The target is the rRNA maturation RNase YbeY from a Lentisphaerota bacterium: MNRLRIRNRQRRFRLDRAALLRLGRALMACAARSAPQRVWREIDILVVDDAGIAPINAAAMGHDGPTDVLTLAYEAIPGEPEGATAELVVNAERAWQQGGGRRAEASRELALYLAHACDHLCGNDDQTPAERRAMRRREWRWLAQVGVPEIFRP

The starting design is a 93-residue minibinder: MKFKMEHRSAEGLKVLDQKLVERIRAAKIEVDSPEEMRERLRSIVESFFRDEGIEIEELEISAKRVGDSLEAIIVIIVPGLSMRNYVKLTPIR

Predicted complex (target, then binder):
């Protein structure tokens, strides 16, 4: 992976950008070890809220309403450098709600969204219950290995 | 003059990308130069996003002749994301 960036498109929550970036790099390292044949040129982590993710969910998946995370993997088109790009869209509002309005719990939830997106980049899918369980176990293992920082700031 | 069209989408916004591919293919573009190709594609893309009710932040189209073919790259910036599309038109003789 050549480049990882954070793009924050929500204003409701203060986030530790450096902590999120370090977490993203660590999780992508886990993904690279798990799927060494995959080459990612550039990855953006796009942080949104419900309002920001809903139109993306419709454009990408045809689904109405917000969701927790979307993985947008872009194939290179003719004239572009080799290697794929991706946008990992994570919903900070949903993470805050799921964390019960507590910074540590919301941070763990947001970290799980990011781990889930990285897991999809490995080529894993969660269409069946067995696949969902396998992905969850791997994502949990990755988070245990890398540690979850407190991303939401006071 | 009729053309064979090849279209490659980056497919990140899969549903929207697929709709745009269909709109461009349906237009059955006939142009004689890269400049005409750029202008025609701009019109199609602008009309498409207007119909979808989606605001475009930036629209950049580059086009060039490669042998007998015309090739274009379409980059569309919507709030927070980009769409990238490649179109190649090859004359049918």
């Amino acid at each position: 992976m050549n480049r990882l960036r954070i793009r924050n498109r929500q204003r409701r929550f203060r986030l530790d950008r450096a902590a999120l970036l370090r977490l993203g790099r660590a999780l992508m390292a886990c993904a690279a070890r798990s799927a060494p044949q995959r080459v990612w040129r550039e990855i953006d982590i796009l942080v949104v809220d419900d309002a920001g993710i809903a139109p993306i969910n419709a454009a990408a998946m045809g689904h109405d309403g917000p969701t927790d995370v979307l993985t947008l993997a872009y194939e290179a088109i003719p004239g572009e450098p080799e290697g794929a790009t991706a946008e990992l869209v994570v919903n900070a509002e949903r993470a805050w709600q799921q964390g019960g309005g507590r910074r540590a719990e919301a941070s763990r939830e947001l970290a799980l969204y990011l781990a889930h997106a990285c897991d999809h980049l490995c080529g894993n899918d969660d269409q069946t219950p067995a696949e969902r369980r396998a992905m969850r176990r791997r994502e949990w293992r990755w988070l245990a290995q890398v540690g979850v920082p407190e991303i939401f700031r006071p | 003059m009729k053309f064979k069209m090849e279209h490659r989408s980056a497919e990140g916004l899969k549903v929207l990308d697929q709709k745009l591919v269909e709109r461009i293919r349906a237009a059955k573009i006939e142009v004689d130069s890269p400049e005409e190709m750029r202008e025609r594609l701009r019109s199609i893309v602008e009309s498409f996003f207007r119909d979808e009710g989606i605001e475009i932040e930036e629209l950049e189209i580059s086009a060039k002749r490669v042998g007998d073919s015309l090739e274009a790259i379409i980059v569309i910036i919507v709030p927070g994301l980009s769409m990238r599309n490649y179109v190649k038109l090859t004359p049918i003789r």

The site includes a helical stretch of the target from Pro55 to Met61, strands bearing Leu46, Leu72, Tyr74 and Glu87, and a loop through Ile77, Pro78 and Glu80. Every structure and binding outcome here is a computational prediction, not a measurement. Edits are always in the binder, and each candidate is built on and compared with the baseline, the best design so far.

Would Glu11Val change predicted binding? Yes, it becomes much stronger, and this candidate becomes the baseline. Glu11 grazes the target's Ala73, while valine grazes its Tyr74. The binder's Val15 gains contact with target Gly62, but its Ala10 and Gly80 lose backbone hydrogen bonds. The contacts hardly explain the gain; perhaps branched valine suits this strand.

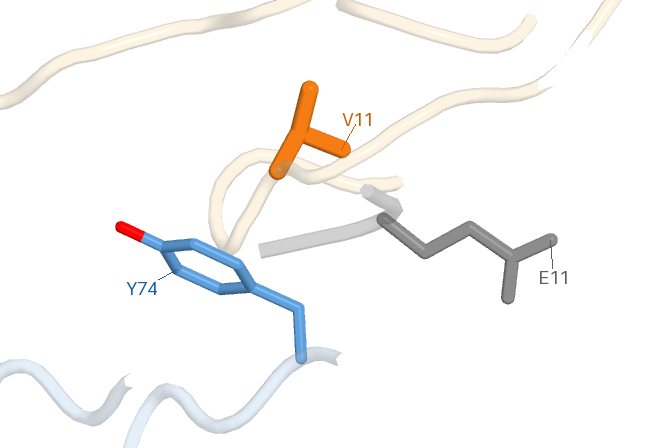
Glu11Val beside target Tyr74, with the old side chain gray, the new one orange and target residues blue. Dashes in these pictures mark polar contacts in a single prediction; the discussion ignores those that don't recur across predictions.

What verdict describes the predicted effect of Gly80Trp? Decline, and a steep one. Loop glycine lightly touches the target's Arg7, Arg9 and Leu46. Tryptophan reaches its Pro55 and Ile56, but the binder's Leu81 loses target Leu46, suggesting that the bulky ring unseats its neighbor.

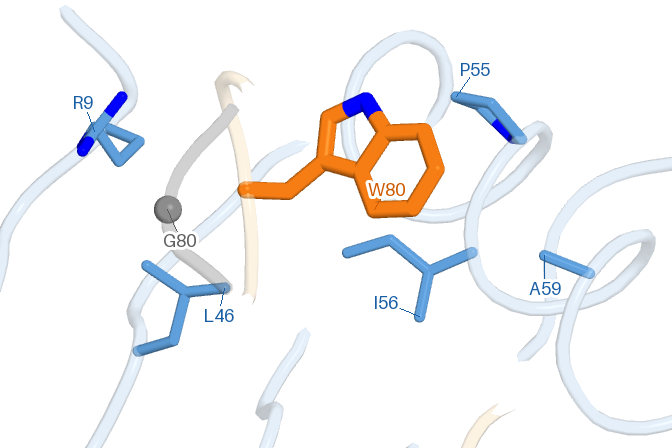
Gly80Trp with target Leu46, Pro55 and Ile56.

Is a candidate with Lys14Arg, Glu57Leu and Arg84Lys worth ordering? Binding is predicted to be far worse, with no reliable placement on the target. In the baseline, Lys14 makes only glancing contacts, while Glu57 and Arg84 form salt bridges with target Arg9 and Glu80. Leucine cannot pair with a charge, but no single edit can be blamed.

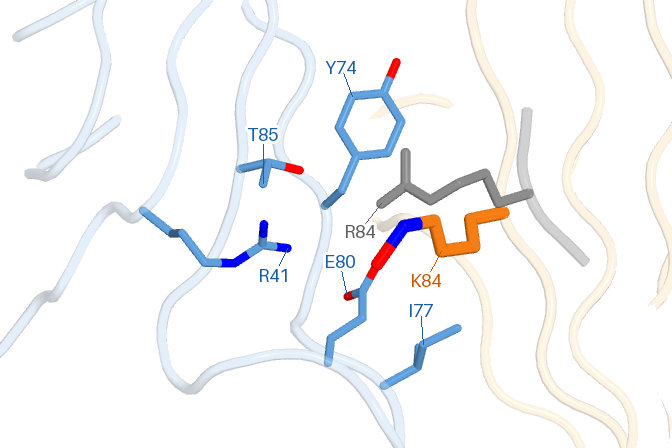
Arg84Lys with target Arg41, Tyr74 and Glu80.

Does the combination of Arg8Met, Leu13Met and Leu16Gln retain less predicted affinity? Yes, far less, and its position is uncertain. Arg8 normally rests on the target's Pro78, and both leucines on its Ala59. Polar glutamine may be a poor partner for that methyl group.

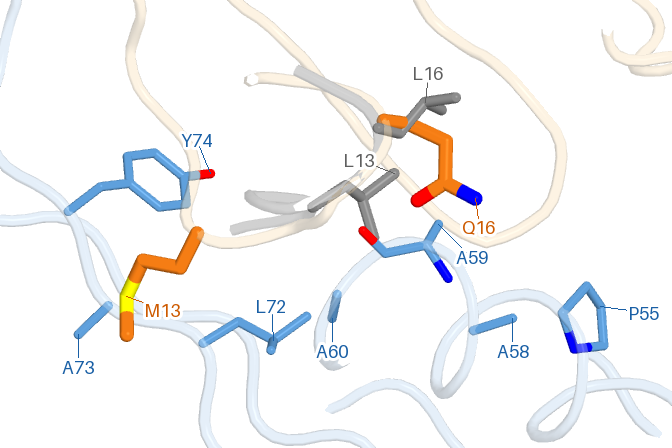
Leu13Met and Leu16Gln, overlaid on the baseline's pose, near target Ala59 and Ala60.

Should we expect Arg8Val, Gly12Lys and Leu13Pro to improve, impair or maintain binding? They likely impair it severely; no dependable complex emerges. The edits replace side chains lying against target Pro78 and Ala59, and add a long one where glycine skims target Leu72 and Tyr74. Proline may also distort the loop.

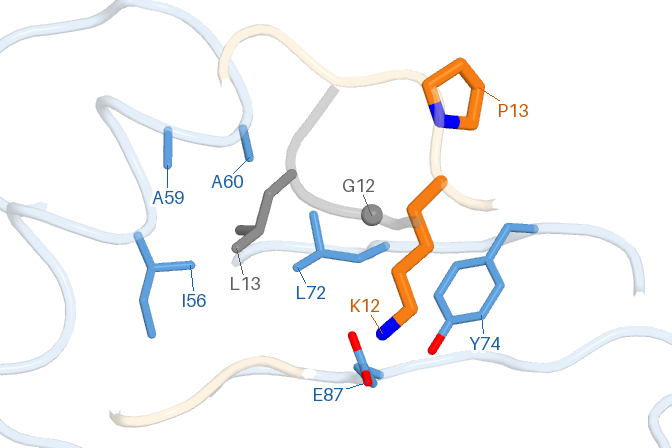
Leu13Pro and Gly12Lys, superimposed on the baseline's pose, near target Ala59, Leu72 and Tyr74.

Would Arg8Val, Val11Leu and Glu57Trp make the modelled binding any different? Yes, much weaker, without a trustworthy pose. Valine shortens the side chain meeting target Pro78, leucine enlarges the one beside target Tyr74, and tryptophan removes the charge paired with target Arg9. Any of these could contribute.

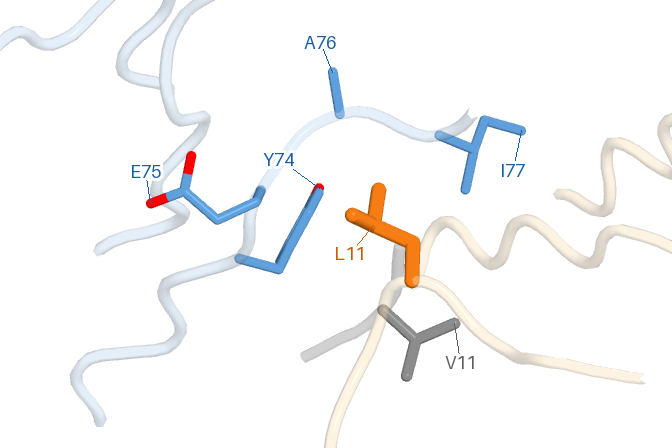
Val11Leu, placed on the baseline's pose, beside target Tyr74 through Ile77.

What is predicted for Arg8Lys, Val45Ile and Pro79Phe? Improvement, a large one, and all three carry into the new baseline. Lysine keeps arginine's contact with target Pro78, and neither residue at binder position 45 steadily touches the target. Pro79 merely brushes target Arg9, whereas phenylalanine lies against target Pro55 and Ile56. The binder's Ala10 gains target Ala76, and its Gly80 regains a backbone hydrogen bond to target Arg7. Covering a nonpolar patch with a ring is a plausible cause, though not an isolated one.

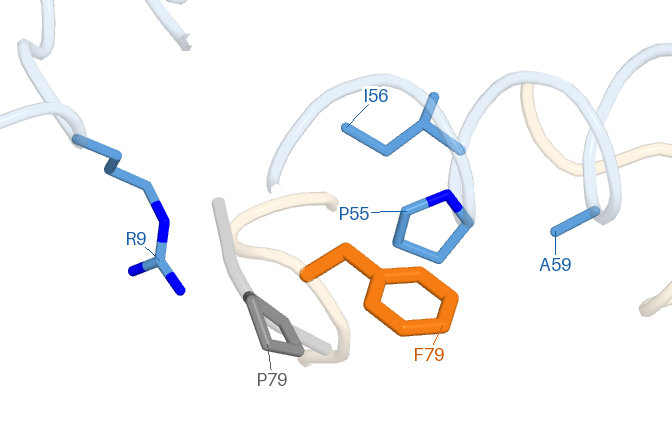
Pro79Phe with target Arg9, Pro55 and Ile56.

Do the predictions support ordering Gly12Tyr, Arg84Glu and Tyr86Phe together? No, binding drops sharply. Tyr12 presses against the target's Leu72 through Tyr74, Ala86 and Glu87, a surface glycine hardly touches. Glu84 trades the salt bridge with target Glu80 for a hydrogen bond to target Tyr74, and Phe86 keeps target Ile77 but loses Pro78. The added bulk may disturb the fit more than it helps.

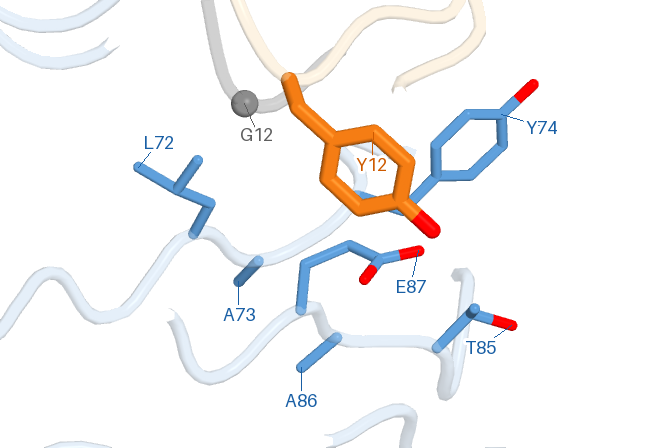
Gly12Tyr with target Leu72, Tyr74 and Glu87.

Does Arg84Gln leave less predicted affinity? No, about the same, so the baseline stays. Glutamine gives up the salt bridge and only skims the target's Ile77 and Glu80, while the binder's Leu13 gains target Ala60. The bridge appears dispensable, perhaps because water competes for surface charges.

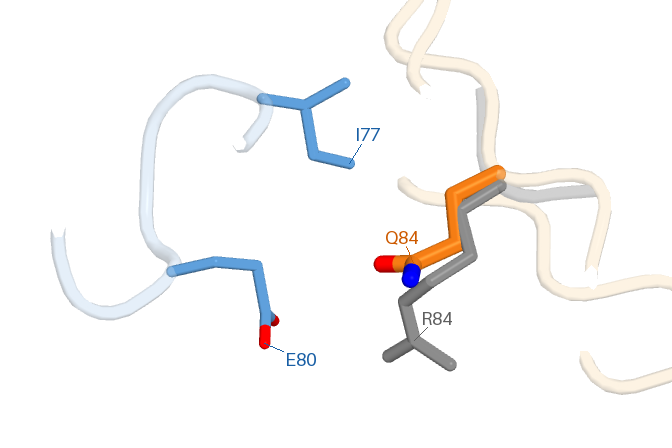
Arg84Gln with target Ile77 and Glu80.

What would we estimate for Leu13Lys, Phe79Leu and Asn85Met? They likely impair binding greatly. Lys13 loses leucine's packing on target Ala59, Leu79 still meets target Pro55 and Ile56, and Met85, like asparagine, just grazes target Ile77. The binder shifts: its Lys14 engages target Ala60 and Tyr74, while its Lys8 and Ala10 lose their packing. A charge in place of Leu13 may contribute to that slip.

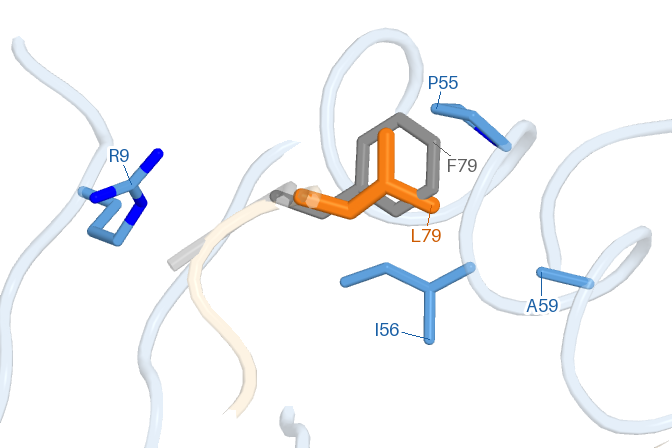
Phe79Leu with target Pro55, Ile56 and Ala59.

Would Lys14Ile, Leu16Ile and Ser82Arg alter computed binding? Yes, it is far weaker. Ile14 turns light touches into packing on target Ala60, Leu72 and Tyr74, and Ile16 keeps its contacts with target Ala59. Arg82, replacing a barely engaged serine, bridges to target Asp44 but approaches target Arg5 and Arg7. That repulsion may matter, as may the packing lost again by the binder's Lys8 and Ala10.

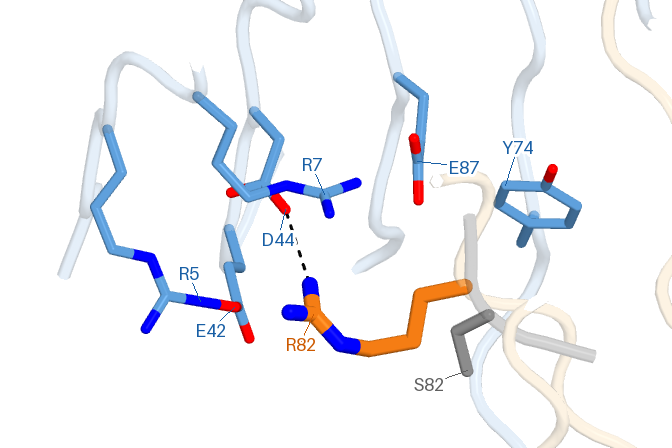
Ser82Arg with target Arg5, Arg7 and Asp44.

Which word sums up the prediction for Ile73Glu, Phe79Asp and Arg84Leu? Decline, a large one, with no credible pose. Acids replace the side chains covering target Ile77, Pro55 and Ile56, and leucine cannot bridge to target Glu80. Since that bridge seems dispensable, putting charges against nonpolar surfaces is the likelier cost.

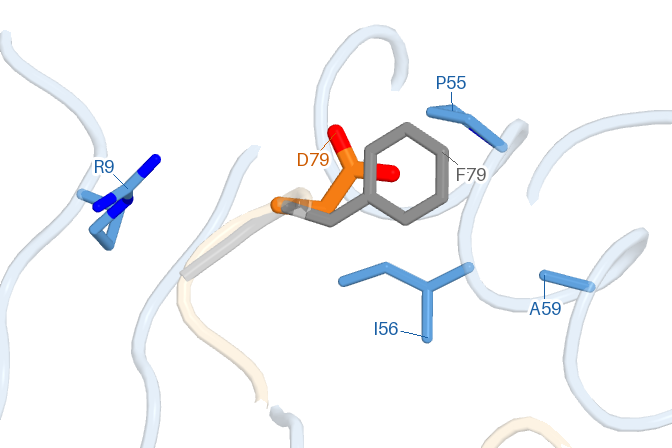
Phe79Asp with target Arg9, Pro55 and Ile56.

If we ordered Ile73Leu, should we expect better or worse binding? Neither; it is predicted to be about the same and is not kept. Both side chains rest on the target's Ile77, and the binder's Ala10 moves from target Ala76 to Ile77. Either nonpolar shape seems to serve.

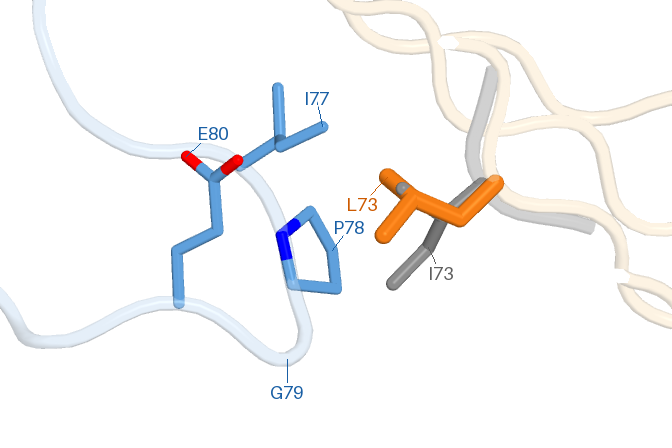
Ile73Leu with target Ile77 and Pro78.

Does Lys8Arg retain less computed affinity? No, essentially the same, and lysine stays. Both long side chains lie against target Pro78. This reversal suggests that the earlier three-edit gain comes from Pro79Phe, Val45Ile or both.

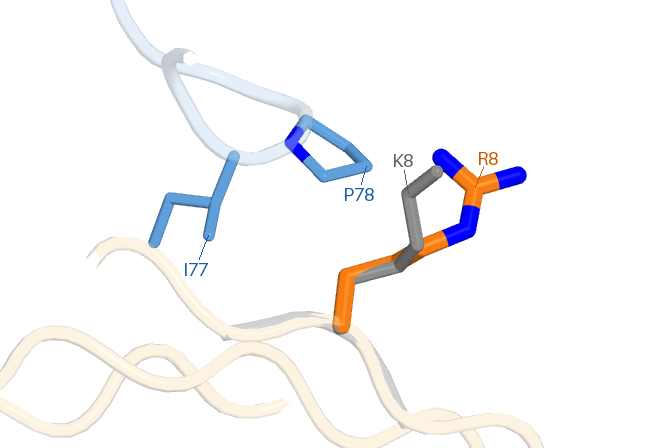
Lys8Arg with target Ile77 and Pro78.

Are Val11Ala, Phe79Tyr and Leu81Gln expected to improve, impair or maintain binding? They likely impair it. Ala11 skims target Ala73 and Tyr74 as valine does, and Tyr79 still covers target Pro55 and Ile56. Gln81 keeps target Glu87 but loses Leu46 and Ile56, so a polar group at this greasy spot is the leading suspect.

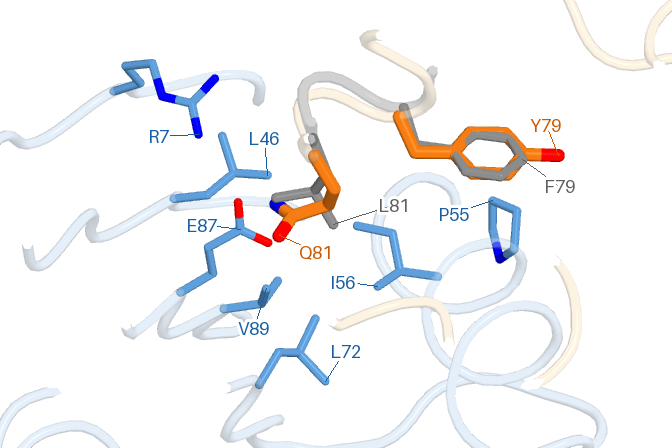
Leu81Gln and Phe79Tyr with target Leu46, Pro55, Ile56 and Glu87.

Would Gly12Pro, Glu57Asp and Arg84Glu make a difference to predicted binding? Yes, it is much weaker. Proline packs where glycine only brushes target Leu72 and Tyr74, the shorter Asp57 loses the bridge to target Arg9, and Glu84 puts a like charge near target Glu80. The binder's Ala10 and Ile73 also lose their packing. Loop stiffening and poorer charge matching could both contribute.

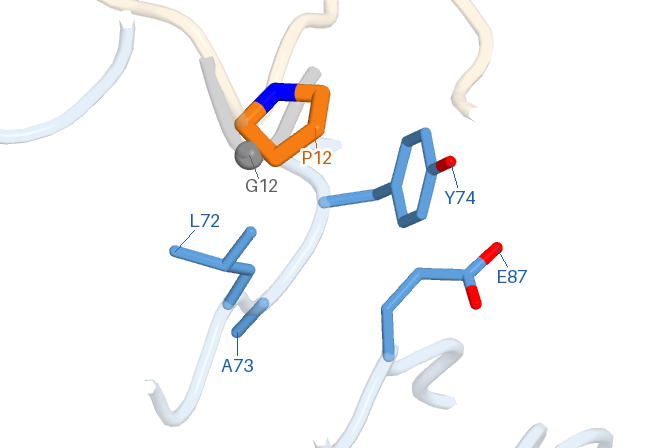
Gly12Pro with target Leu72, Tyr74 and Glu87.

The best design overall carries Arg8Lys, Glu11Val, Val45Ile and Pro79Phe, and is predicted to bind far better than the start, with a confidently modelled interface: MKFKMEHKSAVGLKVLDQKLVERIRAAKIEVDSPEEMRERLRSIIESFFRDEGIEIEELEISAKRVGDSLEAIIVIIVFGLSMRNYVKLTPIR

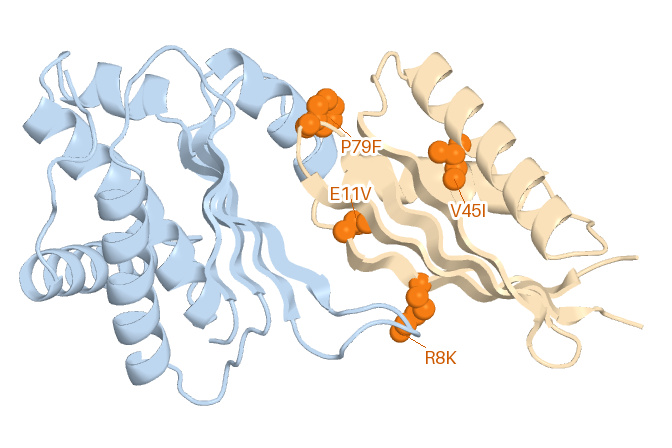
The whole final complex, with the target pale blue, the binder pale orange and side chains that differ from the start as orange spheres.

So what does this target want? The predictions favor nonpolar cover for its nonpolar surfaces: binder Phe79 on target Pro55 and Ile56, binder Leu81 on target Leu46 and Ile56, and isoleucine or leucine at binder position 73 on target Ile77. The binder's Leu13, Val15 and Leu16 lie along target Ala59 to Met61, with the latter two hydrogen bonding to the Ala59 backbone. Its Ala10 meets target Tyr74 and Ala76, while Tyr86 and either lysine or arginine at position 8 meet target Pro78.

Elsewhere in the binder, the predictions favor valine over glutamate at 11 and glycine over tryptophan at 80, and they tolerate glutamine in place of Arg84. More tentatively, since the evidence comes from combined edits, they favor keeping Gly12 small and Glu57 paired with target Arg9. They argue against polar groups on the nonpolar patches, an acid near target Glu80, arginine near target Arg5 and Arg7, and bulk that gains new contacts while displacing existing ones.